The surface that the binder covers on this N-acetyltransferase from Chloroflexota consists of an exposed β-strand, the face of a neighboring helix and the loops beside them. The binder is a miniprotein of 68 residues. All structures and outcomes here are computed rather than measured, so real binding may differ.

Target sequence: MGLLLHQQLETDRTLVTPLASEIAQGMIDRDGTLLEKESRLRFPQPFQVPPMMDDFLPAVIQRLQYQPEQVGWWDWLFFDKATRNVLGSIGVGGPPDEAGGVGMAYSVYSHYENQGYTKEAALAVTDWILARSRCE

Starting binder: PPPRDGDFYVFFRAPDGDRHVLEVRAPDPDEARAEARRQAAEEDLDDLRIAGVVELDDDEGTLHVILD

In silico complex, binder last:
Amino acid sequence: MGLLLHQQLETDRTLVTPLASEIAQGMIDRDGTLLEKESRLRFPQPFQVPPMMDDFLPAVIQRLQYQPEQVGWWDWLFFDKATRNVLGSIGVGGPPDEAGGVGMAYSVYSHYENQGYTKEAALAVTDWILARSRCE
Amino acid sequence: PPPRDGDFYVFFRAPDGDRHVLEVRAPDPDEARAEARRQAAEEDLDDLRIAGVVELDDDEGTLHVILD
């Protein structure tokens, strides 16, 4: 049975999807073969977790188990539309604070740096944030 | 050193839900909104509401979104 991805945002070159718990667990397990089989995404060979994401993986799983309605307010993956190569991740710092602010961090595998992928994906996630009619 | 212009994206929302994004340089988010409104007016988009402003921080690899 293949892993189901959450809703996807589409950009010119990428698809951007909230990190599913099963994908996060596969990354913890370093099981790149199973991840690729189940998600149909391609990861670096040998398998490498997206930069800066590794420390957050257990927390993502717990957050989604206990608060599944917060999908999208934490980690996202983005991947090339044509090749399905995972390019990197977008980390969102939770729902808006009292001032309406949302922090985000991005990382990209070094191979894909300086090609505008992170900007493209981050703007899509921003658009998703802004489309919600209520501040959360 | 004196403040420098930063890079911002200003997101507009039309009444029908369509969105427009303008990239501007400004010293802070309020000036970024003002510059984006000036550019929008030149394109006959002056009825659009600003939905939010994004400040980029390339040095830290972060973005800060402010919902309007």

The binder's fourth strand pairs with the target through backbone hydrogen bonds, from G61, L63, V65 and L67 to the target's Y106, M104, V102 and G100, respectively. Side chains from its other three strands meet the target helix between K119 and L130. Each mutant is made from, and compared with, the best design so far, called the template.

With Y9F, the modelled complex seems about as tightly bound as the starting one. On the binder's first strand, tyrosine lies against the target's K119 and L123 and hydrogen-bonds to the lysine. Phenylalanine, lacking the hydroxyl, keeps only L123. The hydrogen bond appears to be worth little, and the template stays as it is.

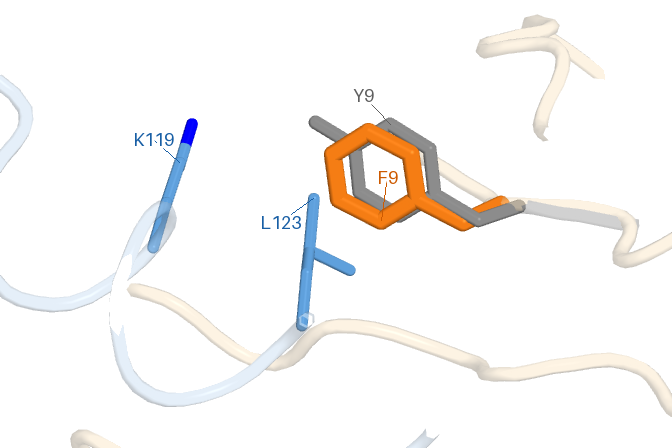
Y9F beside the target's K119 and L123, with the old side chain gray, the new one orange and target residues blue. Dashes in these pictures mark polar contacts in a single prediction; only those that persist from model to model count as bonds in the text.

As I read the prediction, the combination of R19V, T62V and H64I is a non-event for binding. The second strand loses its salt bridge from R19 to target D127, and binder Y9 loses its hydrogen bond. Meanwhile V62 keeps the contact with target A105, I64 settles against G101 and V102, and binder L56 reaches Y106, K119 and A122. Added packing may offset the lost polar contacts. None of the changes is kept.

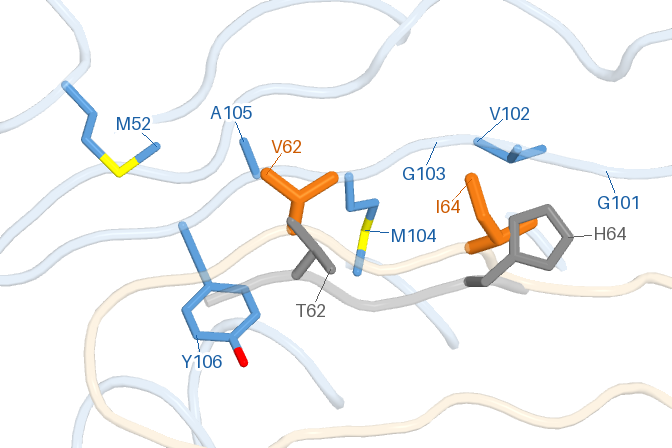
T62V and H64I along the target strand from G101 to Y106.

For the L63F mutant, computed binding is on par with that of the template. Leucine on the fourth strand touches both M104 of the target strand and A122 of its helix. The larger ring also reaches Y106 and K119, but the wider contact brings no evident benefit, and leucine stays.

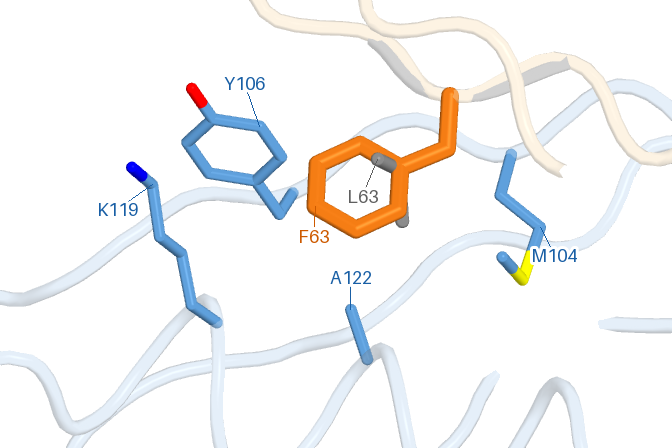
L63F among the target's M104, Y106, K119 and A122.

With G61N, the binder is predicted to rank above the template. Glycine offers target Y106 only a backbone hydrogen bond. Asparagine preserves that bond and lays a side chain against the tyrosine, which plausibly secures this end of the paired strands. G61N is carried forward.

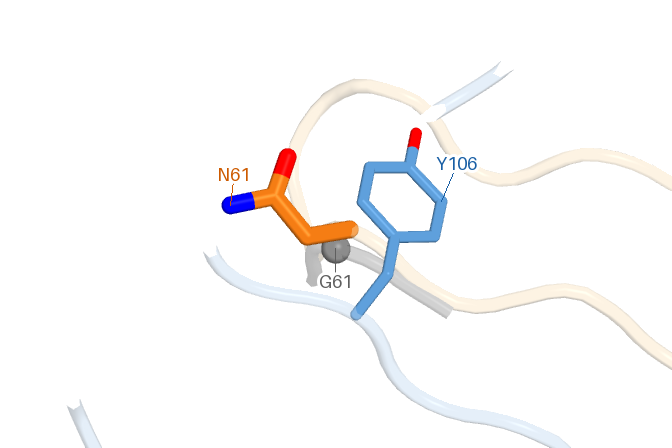
G61N next to the target's Y106.

The binder carrying V65I matches the template in modelled binding. Both residues hydrogen-bond through the backbone to target V102 and touch T126 on the helix. Isoleucine's extra carbon adds packing against V102, apparently too little to matter, and the change is set aside.

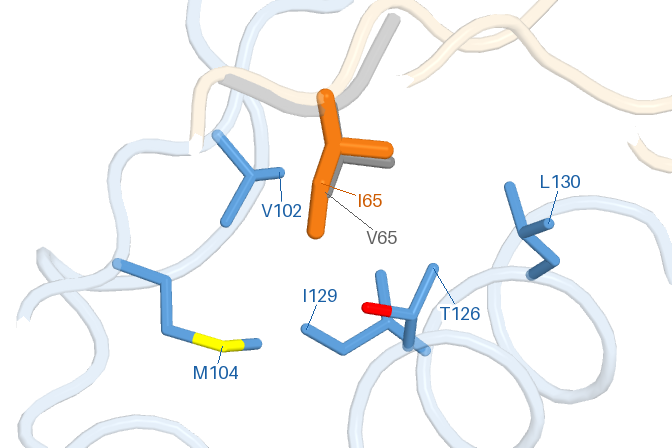
V65I with the target's V102, M104, T126, I129 and L130.

Introducing R19V, N61D and L63V is expected to lower binding sharply. In the template, these positions touch the target's D127, Y106 and M104, respectively. The mutant cannot be placed reliably on the target, so there are no new contacts to explain the loss, and no single change can be blamed. All three are dropped.

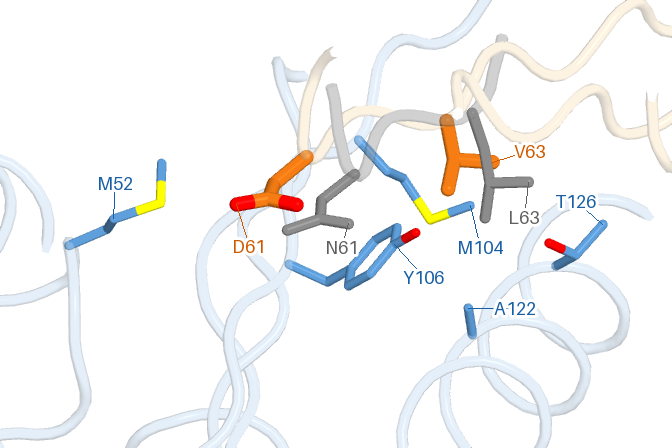
L63V and N61D, shown with the target's M104, Y106, A122 and T126.

With R19K, the predicted complex seems just as tightly bound. Arginine rests against target D127 in the current template, and lysine does so while also forming a salt bridge. Either long, positive side chain appears acceptable beside this carboxylate, and the template keeps arginine.

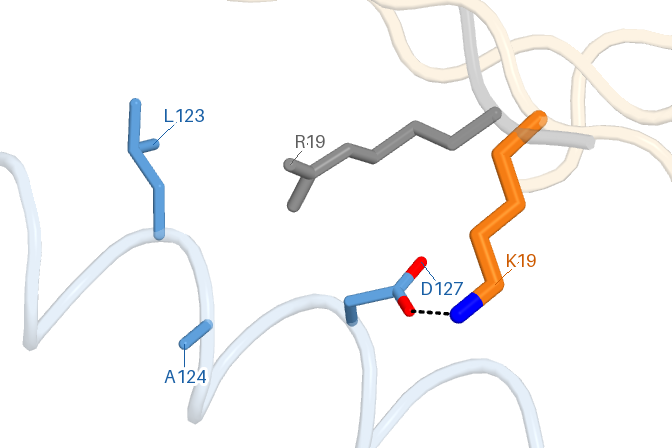
R19K near the target's L123, A124 and D127.

Taken alone, L63V is a predicted loss for binding. Valine retains the backbone bond and packing with target M104 and also touches Y106, while binder L56 gains K119. However, binder T62 leaves A105, and R13 loses a salt bridge to D127. A shorter side chain that branches near the backbone may seat the sheet less well, so leucine remains. The loss is smaller than with R19V and N61D added, suggesting that one or both contribute there.

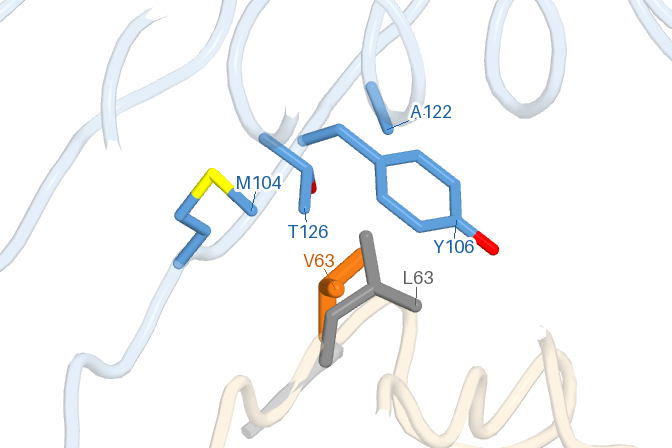
L63V with the target's M104, Y106, A122 and T126.

For the V65L mutant, computed binding is stronger than that of the template. Leucine keeps valine's backbone bond and its contact with target T126, and adds packing against V102, I129 and L130. Isoleucine has the same volume but makes no such contact with the last two, so the benefit probably comes from branching farther out, within reach of these hydrophobic helix residues. V65L joins the template.

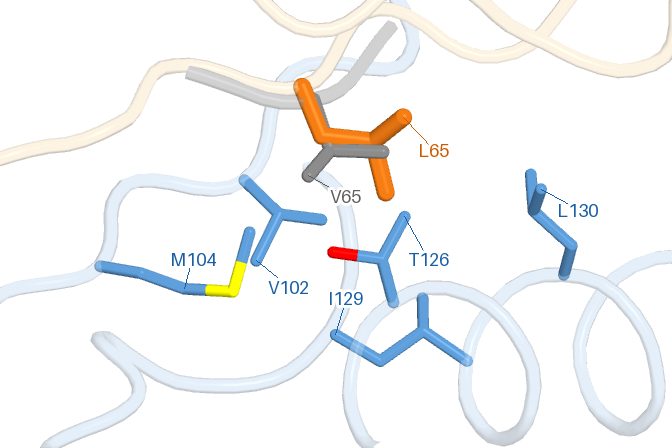
V65L with the target's V102, M104, T126, I129 and L130.

With F11W, the binder is expected to rank below the template. Phenylalanine on the first strand lies across the target's L123, T126, D127 and L130. Tryptophan exchanges the packing on D127 for a hydrogen bond, and binder A51 loses contact with L130. In these surroundings the new bond seems not to repay the disturbed packing, and the mutant is not adopted.

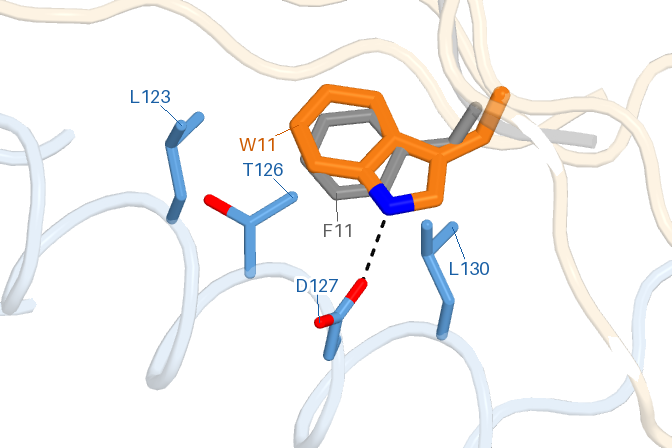
F11W against the target's L123, T126, D127 and L130.

The binder carrying Y9W outperforms the template in predicted binding. Tryptophan gives up the hydrogen bond to target K119 but covers A122 as well as K119 and L123. Elsewhere, binder N61 gains a hydrogen bond to Y106, and V54 draws away from T126. Together with the neutral Y9F, this suggests that coverage of the helix matters more here than a hydroxyl. Y9W is retained.

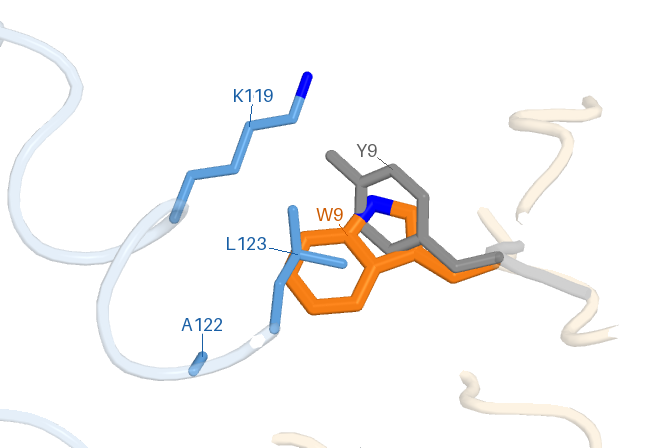
Y9W beside the target's K119, A122 and L123.

Introducing I66Q leaves modelled binding essentially intact. Isoleucine on the fourth strand only grazes the target from A99 to G101, whereas glutamine hydrogen-bonds to the backbone of A99 and G100. The neighboring binder residue L67 loses contact with L130, which may cancel any gain. The template is unchanged.

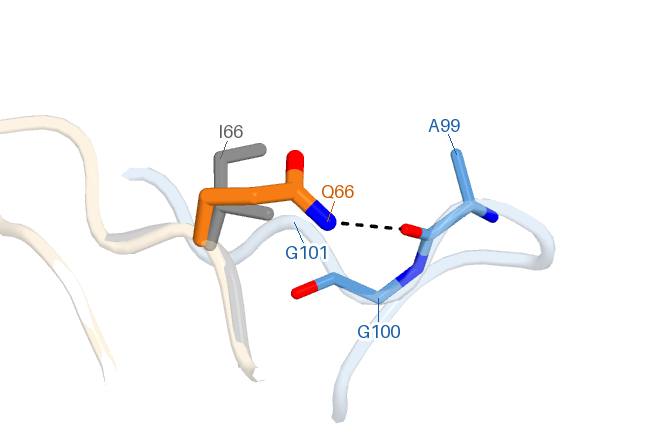
I66Q alongside the target's A99, G100 and G101.

With F11M, E23D and V54F, the computed complex seems more loosely bound. Methionine keeps target T126 but lets go of L123 and L130. D23 preserves the second strand's salt bridge to K119, and F54 on the third strand now presses on L123 and T126. Binder W9 loses A122 and L123, and A51 loses L130. The new ring apparently cannot replace the lost coverage, though the individual effects are unresolved. All three are discarded.

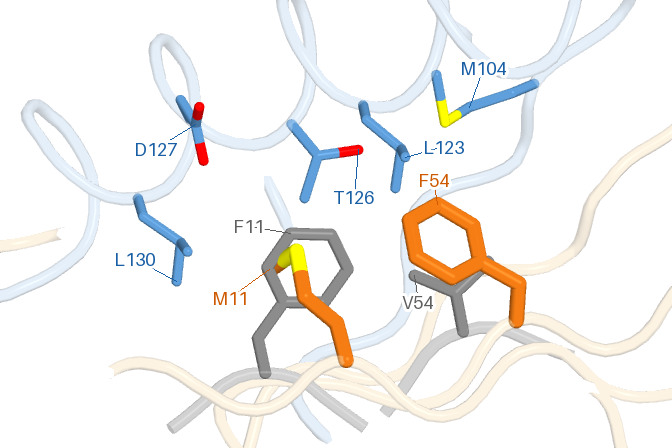
F11M and V54F with the target's M104, L123, T126, D127 and L130.

As modelled, L56W is a loss for binding. Leucine on the third strand has no steady partner in this template, and tryptophan reaches target K119. Yet binder E23 loses its salt bridge to that lysine, N61 loses its added hydrogen bond to Y106, and A51 leaves L130. The bulky ring seems to displace more than it supplies, so leucine stays.

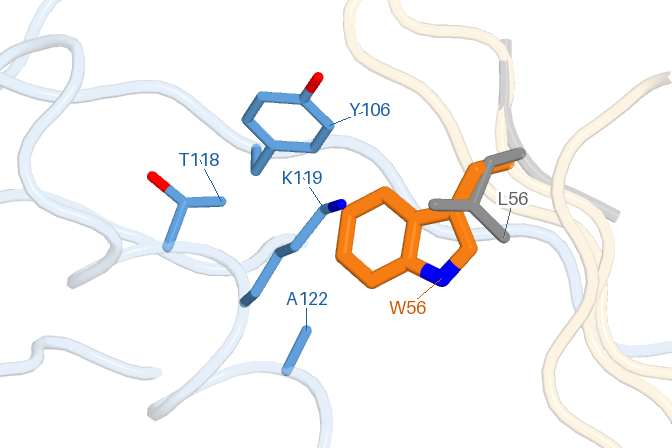
L56W near the target's Y106, T118, K119 and A122.

For the mutant combining F11W, R19F and I66Q, predicted binding is stronger than that of the template. W11 adds target D127 to the contacts with L123, T126 and L130. F19 abandons arginine's salt bridge and hydrogen bond with D127 to lie on L130 and A131, and Q66 bonds to the backbone of A99. The backbone of binder G17 gains a hydrogen bond to R134, while A51 and L67 lose L130 and L65 loses T126.

On earlier templates F11W alone is unfavorable and I66Q neutral. Perhaps F19 makes up for lost coverage of L130 while leaving D127 to the tryptophan, but R19F is never tested alone, so the credit belongs to the set. All three are carried forward.

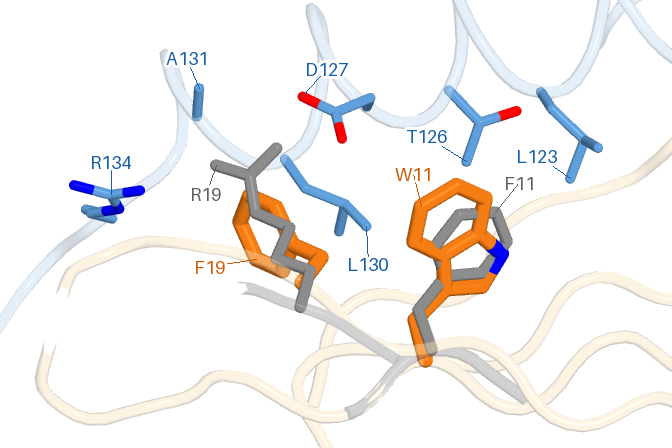
F11W and R19F with the target's L123, T126, D127, L130, A131 and R134.

With W9F, the binder is predicted to rank below the template. The smaller ring holds target K119 and L123 but falls short of A122. Binder W11 shifts from packing on D127 to hydrogen bonding, and G17 loses R134, although V54 gains T126 and H64 gains G101. The result supports the idea that position 9 benefits from a ring broad enough to reach A122. Tryptophan stays.

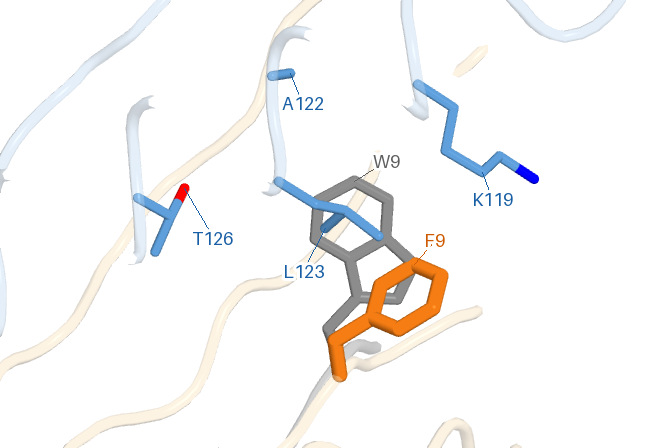
W9F beside the target's K119, A122, L123 and T126.

The binder carrying W9F, W11F and F19R underperforms the template in computed binding. F9 again misses target A122, F11 touches the same residues as W11, and R19 trades L130 and A131 for the D127 salt bridge. Binder A51, V54 and L65 regain helix contacts, and R13 escapes the like charge of R134, but G17 loses its bond to that residue. Since W9F is unfavorable by itself, the share of the other changes is uncertain. The template stands.

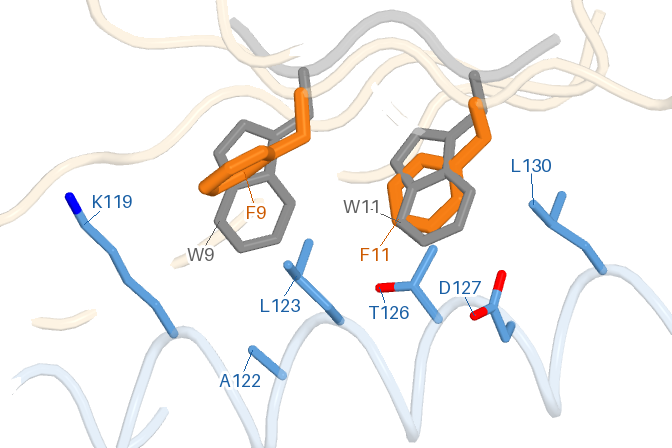
W11F and W9F along the target helix from K119 to L130.

Introducing H20L is expected to leave binding about where it is. Neither residue at this second-strand position makes a lasting contact with the target. The hydrogen bond from binder G17 to target R134 disappears without evident cost, suggesting that it contributes little. The change is not kept.

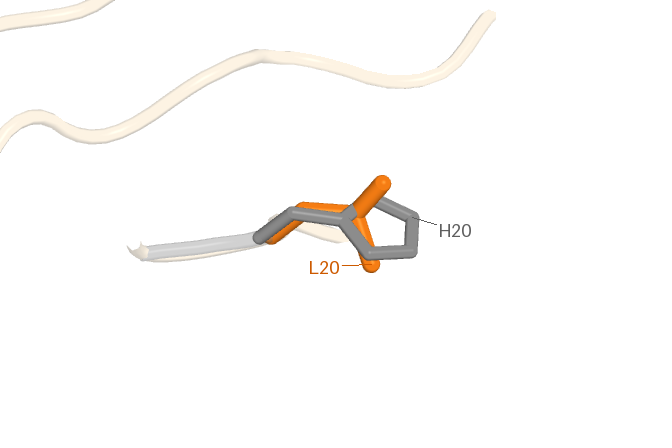
H20L, with no target residue close enough to be drawn.

The best design overall carries Y9W, F11W, R19F, G61N, V65L and I66Q. Its predicted binding is far better than that of the starting binder, and its interface is modelled with confidence.

Final binder: PPPRDGDFWVWFRAPDGDFHVLEVRAPDPDEARAEARRQAAEEDLDDLRIAGVVELDDDENTLHLQLD

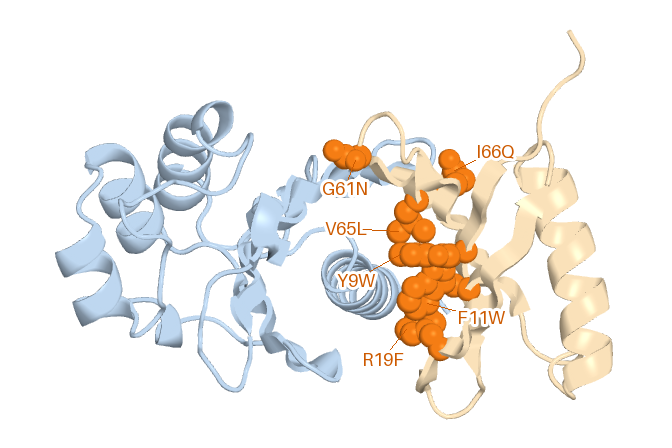
The whole final complex, with the target pale blue, the binder pale orange and side chains that differ from the start as orange spheres.

The predictions favor a binder that pairs its backbone with the target from G100 to Y106 and covers the adjacent helix with large nonpolar side chains. On the pairing strand, they favor asparagine at 61 against target Y106, leucine or phenylalanine at 63 against M104, and leucine at 65 reaching I129 and L130. Over the helix, they favor tryptophan at 9 across K119, A122 and L123, and tryptophan at 11 together with phenylalanine at 19 around L130, a pair tested only alongside glutamine at 66.

Individual hydrogen bonds and salt bridges are less dependable guides, since several come and go with little computed effect. The changes to avoid are valine at 63, a smaller ring at 9, tryptophan at 11 on its own and tryptophan at 56, along with the combination of F11M, E23D and V54F and, above all, that of R19V, N61D and L63V.